Fitting a helical minibinder to a DUF4258 protein

A protein surface that mixes exposed hydrophobic side chains with charged loops poses a double problem: a binder must cover the nonpolar groups without stranding the polar ones away from water. The site on the DUF4258 domain-containing protein from Thermofilum adornatum was of this kind, with aliphatic and aromatic residues on its strands and both acidic and basic residues in its loops.

The target sequence was: MIKKKLVFTKHAREAIVKRELDAESILNAILAPDELFWDRRSGCMVAIKKDDLALIVVYEVTNEKFRVVTAFKSSKLVKLIRSKLSKGFWVKIQ

The starting minibinder, 83 residues long, was: NKLKERISKLIKQLQKLLKLAIKKGENPNFIKGIISMISFLAEVRENPEEYENSEELDFIITIFSKIAKAFQEILEEEEEEKQ

All structures were computed, and the effect of each mutation was inferred from those predictions rather than measured. The starting binder met the target through helices 2 and 4, and it served as the current lead until a design surpassed it.

The first design changed Ile60 to Ser in helix 4, where the isoleucine had rested against target Phe66. The predicted interaction lost strength against the current lead. The binder could no longer be placed reliably, so its new contacts were unknown, but a small hydroxyl side chain was probably poor cover for an aromatic ring.

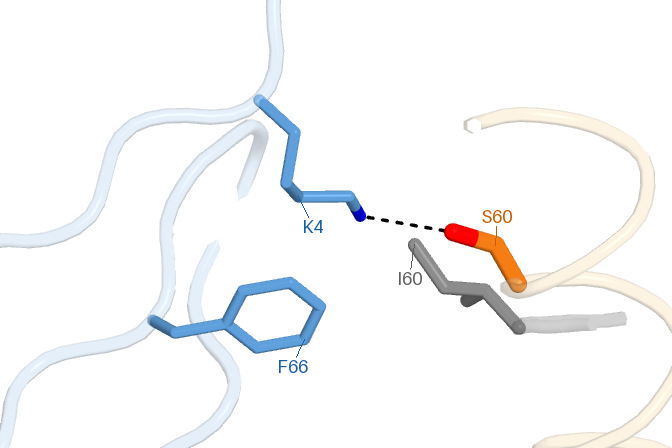
Ile60 to Ser near target Lys4 and Phe66, with the old side chain gray, the new one orange and the target's residues blue. These views use one predicted model apiece and draw its polar contacts as dashes; the text counts only contacts that most of the models share.

The next design combined Ile34 to Arg in helix 2 with Phe64 to Trp and Glu78 to Arg in helix 4. Ile34 had no consistent partner, Phe64 touched target Val61, and Glu78 formed a salt bridge with target Arg40. Together the mutations seemed to hurt predicted binding, and no dependable binding mode emerged. Repulsion from Arg40 or crowding by the larger indole could have been responsible, although neither was isolated.

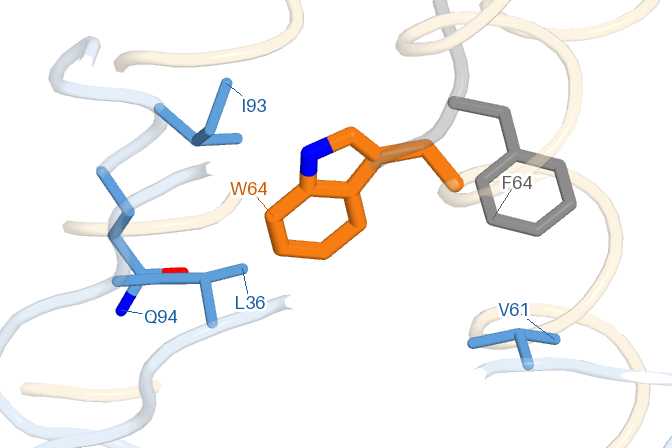
Phe64 to Trp with target Leu36, Val61, Ile93 and Gln94.

In helix 2, Phe40 to Ile replaced a ring that lay against target Val61, Asn63 and Glu64. With this mutation applied, binding was predicted to be roughly maintained. The isoleucine only grazed Asn63, while binder Phe59 gained contact with target Phe66, which may have offset the loss. The current lead kept Phe40.

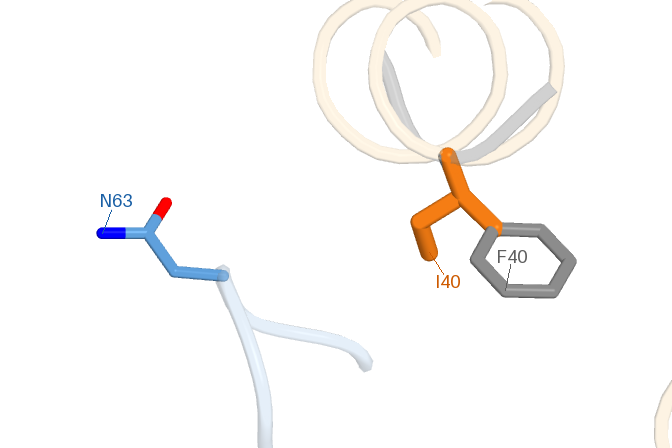
Phe40 to Ile beside target Asn63, with the old binder laid onto the new pose.

Asn29 to Asp altered a helix 2 residue that touched target Ser42. When it was introduced into the current lead, modelled binding was weakened, and the binder's placement became uncertain. Aspartate is about the size of asparagine but is charged and lacks its side-chain hydrogen-bond donor, suggesting that a neutral amide better suited this target loop.

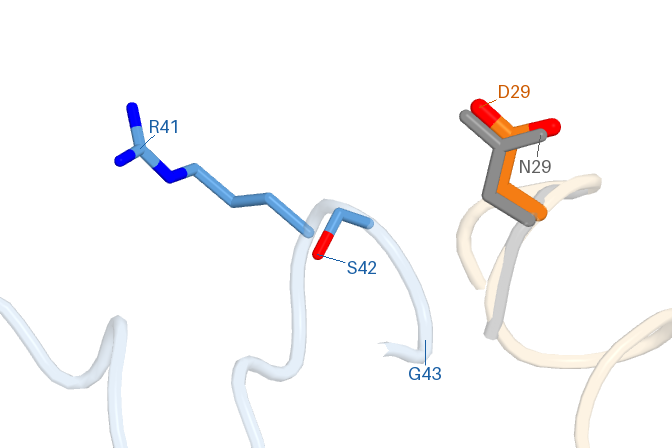
Asn29 to Asp near target Arg41, Ser42 and Gly43, with the variant laid onto the earlier design's pose.

Another design joined Ile34 to Lys and Glu43 to Gln in helix 2 with Tyr51 to Phe in helix 3. Ile34 lacked a regular contact, Glu43 sat near the like charge of target Glu64, and Tyr51 brushed target Lys5 and Glu64. The computed interaction was weaker than that of the current lead. With no trustworthy arrangement of the complex, contacts could not explain why.

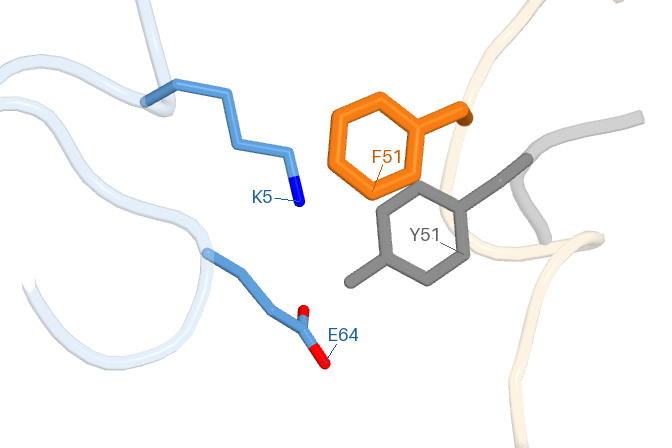
Tyr51 to Phe near target Lys5 and Glu64, with the variant laid onto the earlier design's pose.

Gly33 to His and Ser36 to Ala in helix 2 were then combined with Phe59 to Gln in helix 4. Gly33 had no stable contact, Ser36 hydrogen-bonded to the backbone of target Val61, and Phe59 leaned on target Leu31. The set seemed to help predicted binding greatly, and this design became the current lead. His33 reached target Met45 and Val61, Ala36 fitted against target Val61 and Thr62, and Gln59 retained the Leu31 contact. Binder Asn29 and Ile63 also picked up target Gly43 and Pro33, respectively. Histidine plausibly filled space that glycine had left empty, but the credit belonged to the three mutations jointly.

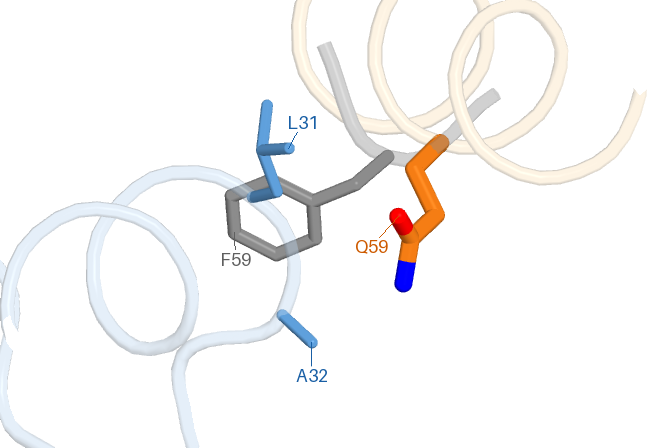
Phe59 to Gln beside target Leu31 and Ala32, with the old binder laid onto the new pose.

Phe40 to Tyr added a hydroxyl to a ring that now contacted target Val61 and the stretch from Asn63 to Phe66, while its backbone hydrogen-bonded to that of Asn63. With tyrosine in place, binding was expected to be reduced. Tyr40 kept only its packing against Asn63, and binder His33 lost target Met45. Since isoleucine had been tolerated in the earlier background, the likely difficulty was accommodating the added length and polarity.

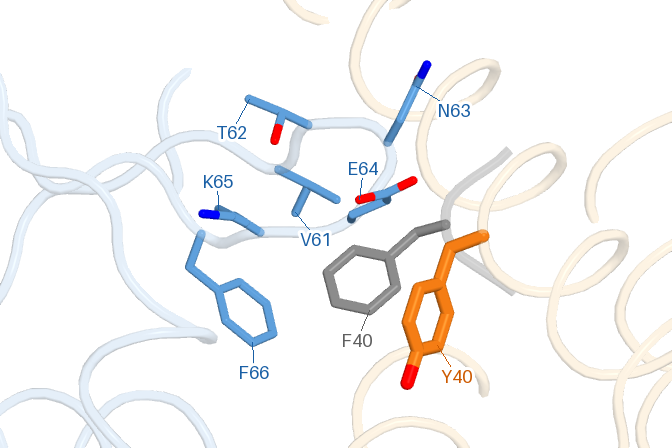
Phe40 to Tyr with the target segment from Val61 to Phe66.

Glu43 to Asp was paired with Glu50 to Lys in helix 3. Glu43 had lain against target Glu64 despite their shared charge, and Glu50 had made slight contact with target Lys5. When both entered the current lead, predicted binding declined. Asp43 remained near Glu64 without packing against it, Lys50 scarcely reached that residue, and binder Phe40 lost target Lys65 and Phe66. The shorter acid may have preserved repulsion while giving up contact, though its effect was not separated from the lysine's.

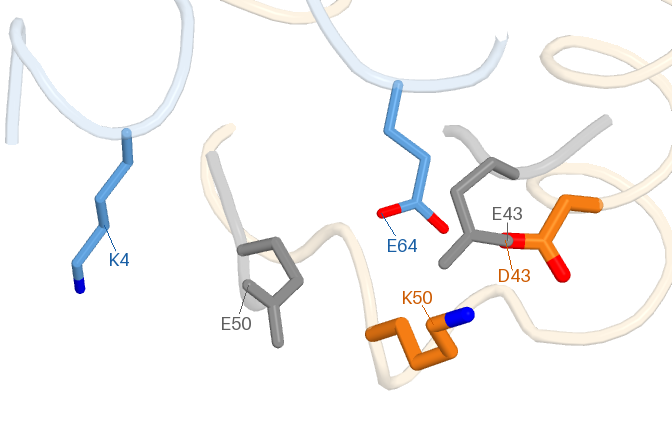
Glu43 to Asp and Glu50 to Lys with target Lys4 and Glu64.

Ser39 to Gly in helix 2 came with Asp58 to Ile in helix 4. Ser39 had only skimmed target Asn63, and Asp58 had no persistent partner. The modelled interaction gained strength over the current lead, and both mutations were carried forward. Neither position gained contacts, so the cause was presumably indirect. Binder Glu43 traded its proximity to target Glu64 for a salt bridge with target Lys5, binder Asn29 hydrogen-bonded to the backbone of target Arg40, and binder Glu56 met target Ile2.

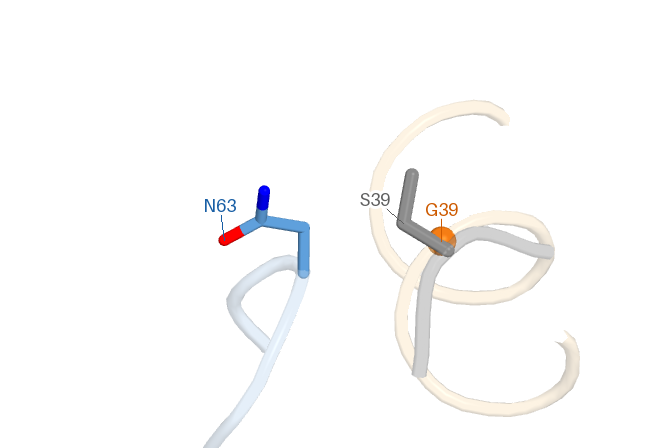
Ser39 to Gly beside target Asn63.

Ala36 to Arg placed a long, charged side chain where a methyl group had touched target Val61 and Thr62. It seemed to matter little for predicted binding and was not retained. Arg36 kept both contacts and formed a salt bridge with target Glu60, while binder Glu50 paired with target Lys5. These ion pairs may have returned little more than they cost in lost hydration and mobility.

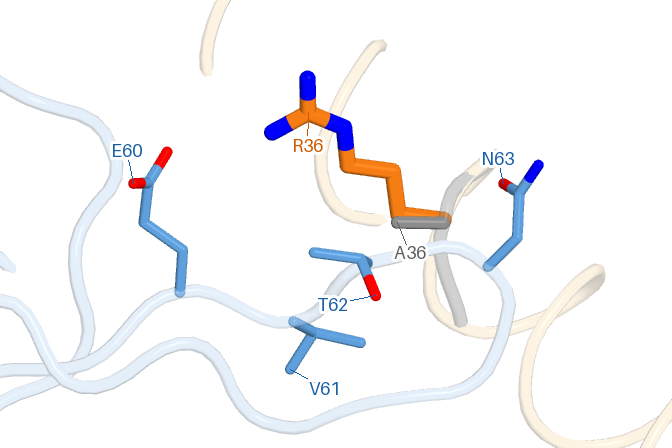
Ala36 to Arg with target Glu60, Val61, Thr62 and Asn63.

In helix 4, Phe71 to Met exchanged an aromatic partner of target Trp38 for a flexible one. With this mutation applied, computed binding was reduced. Met71 still touched Trp38, but binder Asn29 lost its links to target Arg40 and Gly43, and binder Glu43 lost its salt bridge. The rigid ring may have helped to seat the binder as a whole.

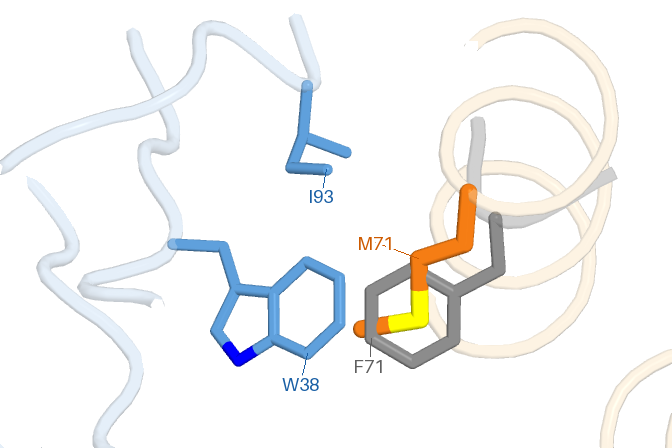
Phe71 to Met with target Trp38 and Ile93.

Met37 to Gln in helix 2 was tested with Lys66 to Gly and Ile74 to Met in helix 4. Met37 had lightly touched target Val61, Lys66 had packed against and hydrogen-bonded to target Gln94, and Ile74 had covered target Val91. When the three were introduced, predicted binding was severely weakened. The binder shifted, with Gln37 bonding to the backbone of target Asn63, Gly66 just reaching target Ile93, and Met74 moving onto target Trp38 and Arg40. Binder Asn29 lost its hydrogen bonds to the target backbone. Lost anchoring and a helix-loosening glycine were plausible causes, but no single mutation could be blamed.

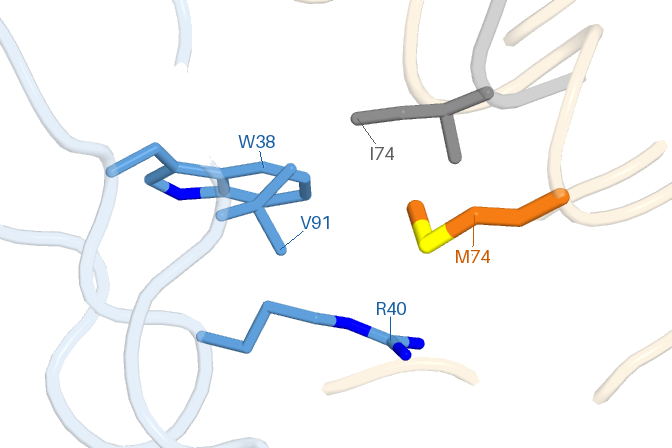
Ile74 to Met with target Trp38, Arg40 and Val91.

Phe30 to Met changed a helix 2 ring that also lay against target Trp38. The predicted interaction was stronger than that of the current lead, which this design replaced. Met30 preserved the contact, binder Asn29 now packed against Trp38, and binder His33 hydrogen-bonded to it. Binder Glu50 gained a salt bridge with target Lys5, although some packing was lost elsewhere. A pliable side chain here probably let its neighbors close around the indole.

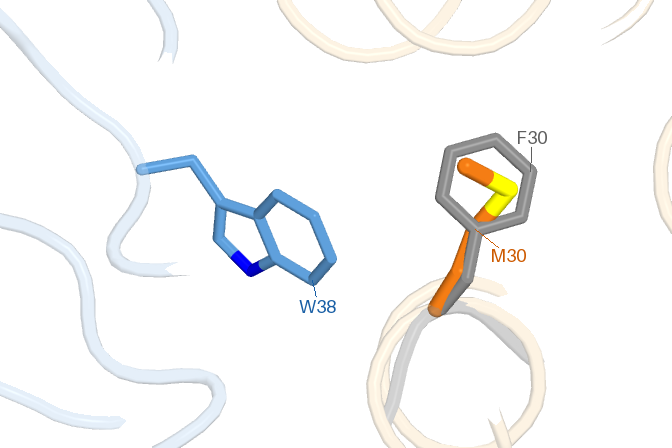
Phe30 to Met beside target Trp38.

Met37 to Trp and Gln59 to Val altered residues that had, respectively, grazed target Val61 and rested on target Leu31. The pair seemed to hurt modelled binding badly. Trp37 met target Trp38, Val59 hardly reached Leu31, and the binder moved, pulling its Asn29 away from Trp38 and from the backbone of target Arg40 and Arg41. The bulky indole may have displaced helix 2, although the shorter, branched valine could also have contributed.

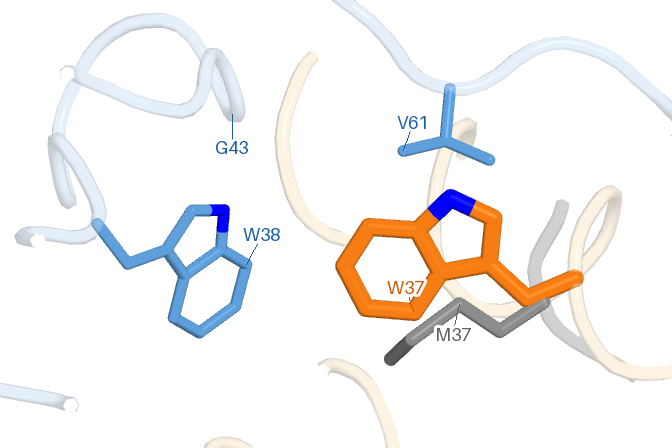
Met37 to Trp with target Trp38, Gly43 and Val61, with the old binder laid onto the new pose.

Ile35 to Arg affected a helix 2 position with no lasting target contact. With arginine there, binding was expected to stay about the same, and the current lead stood. Arg35 made only glancing contact with target Asn63, consistent with a position at the margin of the interface.

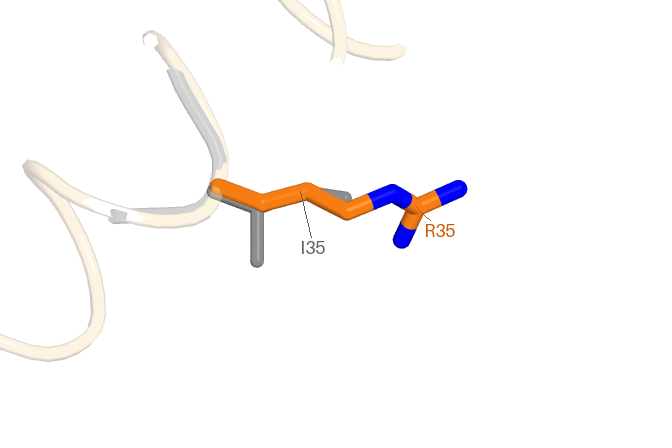
Ile35 to Arg, with no target residue close enough to be drawn.

Glu50 to Asn removed the charge that had paired with target Lys5. When it was introduced, predicted binding was left essentially unchanged, and the mutation was not kept. Asn50 lay against target Met1, and binder Val44 gained contact with Lys5. Either this packing compensated or the salt bridge had contributed little.

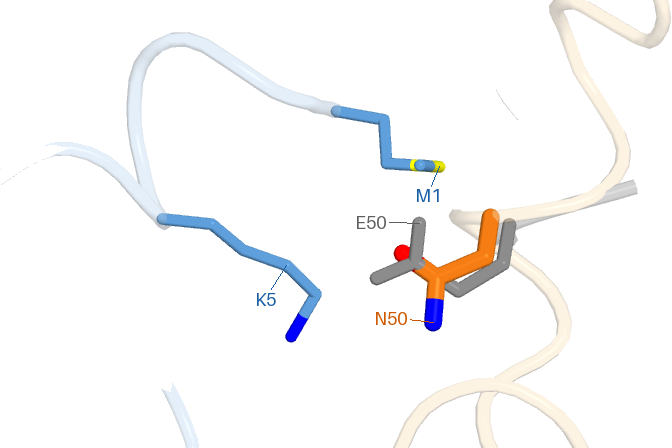
Glu50 to Asn with target Met1 and Lys5.

Asn29 to Gln lengthened a residue that touched target Trp38 and Gly43 and hydrogen-bonded to the backbone of target Arg40 and Arg41. The computed interaction roughly kept the strength of the current lead, which remained in place. Gln29 lay against target Ser42 and Gly43 without those hydrogen bonds, and binder Phe40 lost its packing against target Asn63. The bonds thus appeared dispensable, and the earlier aspartate may have suffered chiefly from its charge.

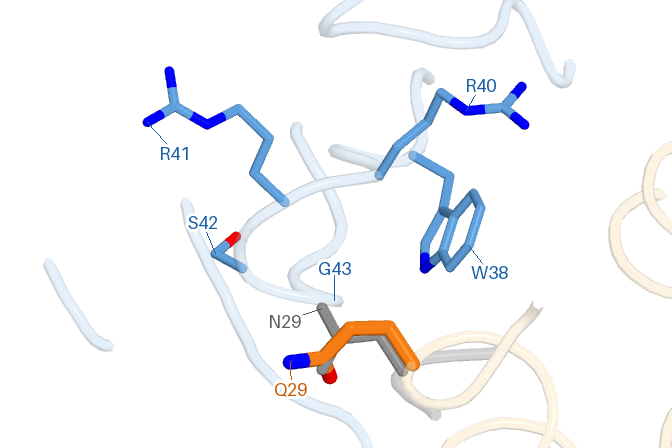
Asn29 to Gln with target Trp38 and the segment from Arg40 to Gly43.

The best design overall carried Phe30 to Met, Gly33 to His, Ser36 to Ala, Ser39 to Gly, Asp58 to Ile and Phe59 to Gln. Its interface was modelled with confidence, and its predicted binding was far better than that of the starting design.

Its sequence was: NKLKERISKLIKQLQKLLKLAIKKGENPNMIKHIIAMIGFLAEVRENPEEYENSEELIQIITIFSKIAKAFQEILEEEEEEKQ

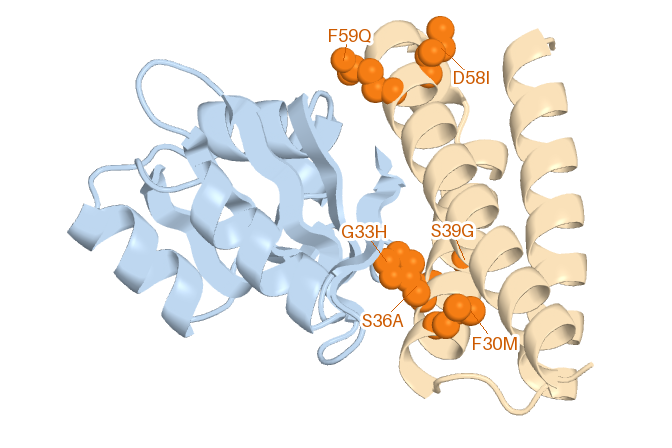
The final complex, with the target pale blue, the binder pale orange and the side chains that differ from the start shown as orange spheres.

The predictions favored a hydrophobic face on helix 4, with binder Ile60, Ile63 and Phe64 covering target Ile2, Leu31, Val61 and Phe66, and binder Ile67 and Ile74 meeting target Met45 and Val91. Around target Trp38, they preferred a ring at binder position 71, a flexible methionine at 30 and a neutral amide at 29. Binder Phe40 lay along the target loop around Asn63, although isoleucine was tolerated early on. Binder His33, Ala36 and Gln59 were favored as a group, with position 36 also accepting arginine, and Gly39 and Ile58 were favored as a pair.

The predictions disfavored serine at binder position 60, aspartate at 29, tyrosine at 40 and methionine at 71. The largest predicted losses came from the two combinations that replaced binder Met37 and shifted the pose. Adding or removing a peripheral salt bridge at position 36 or 50 made little difference, so the modelled site appeared mainly to reward close nonpolar packing, with neutral polar side chains beside target Trp38 and its adjoining loop.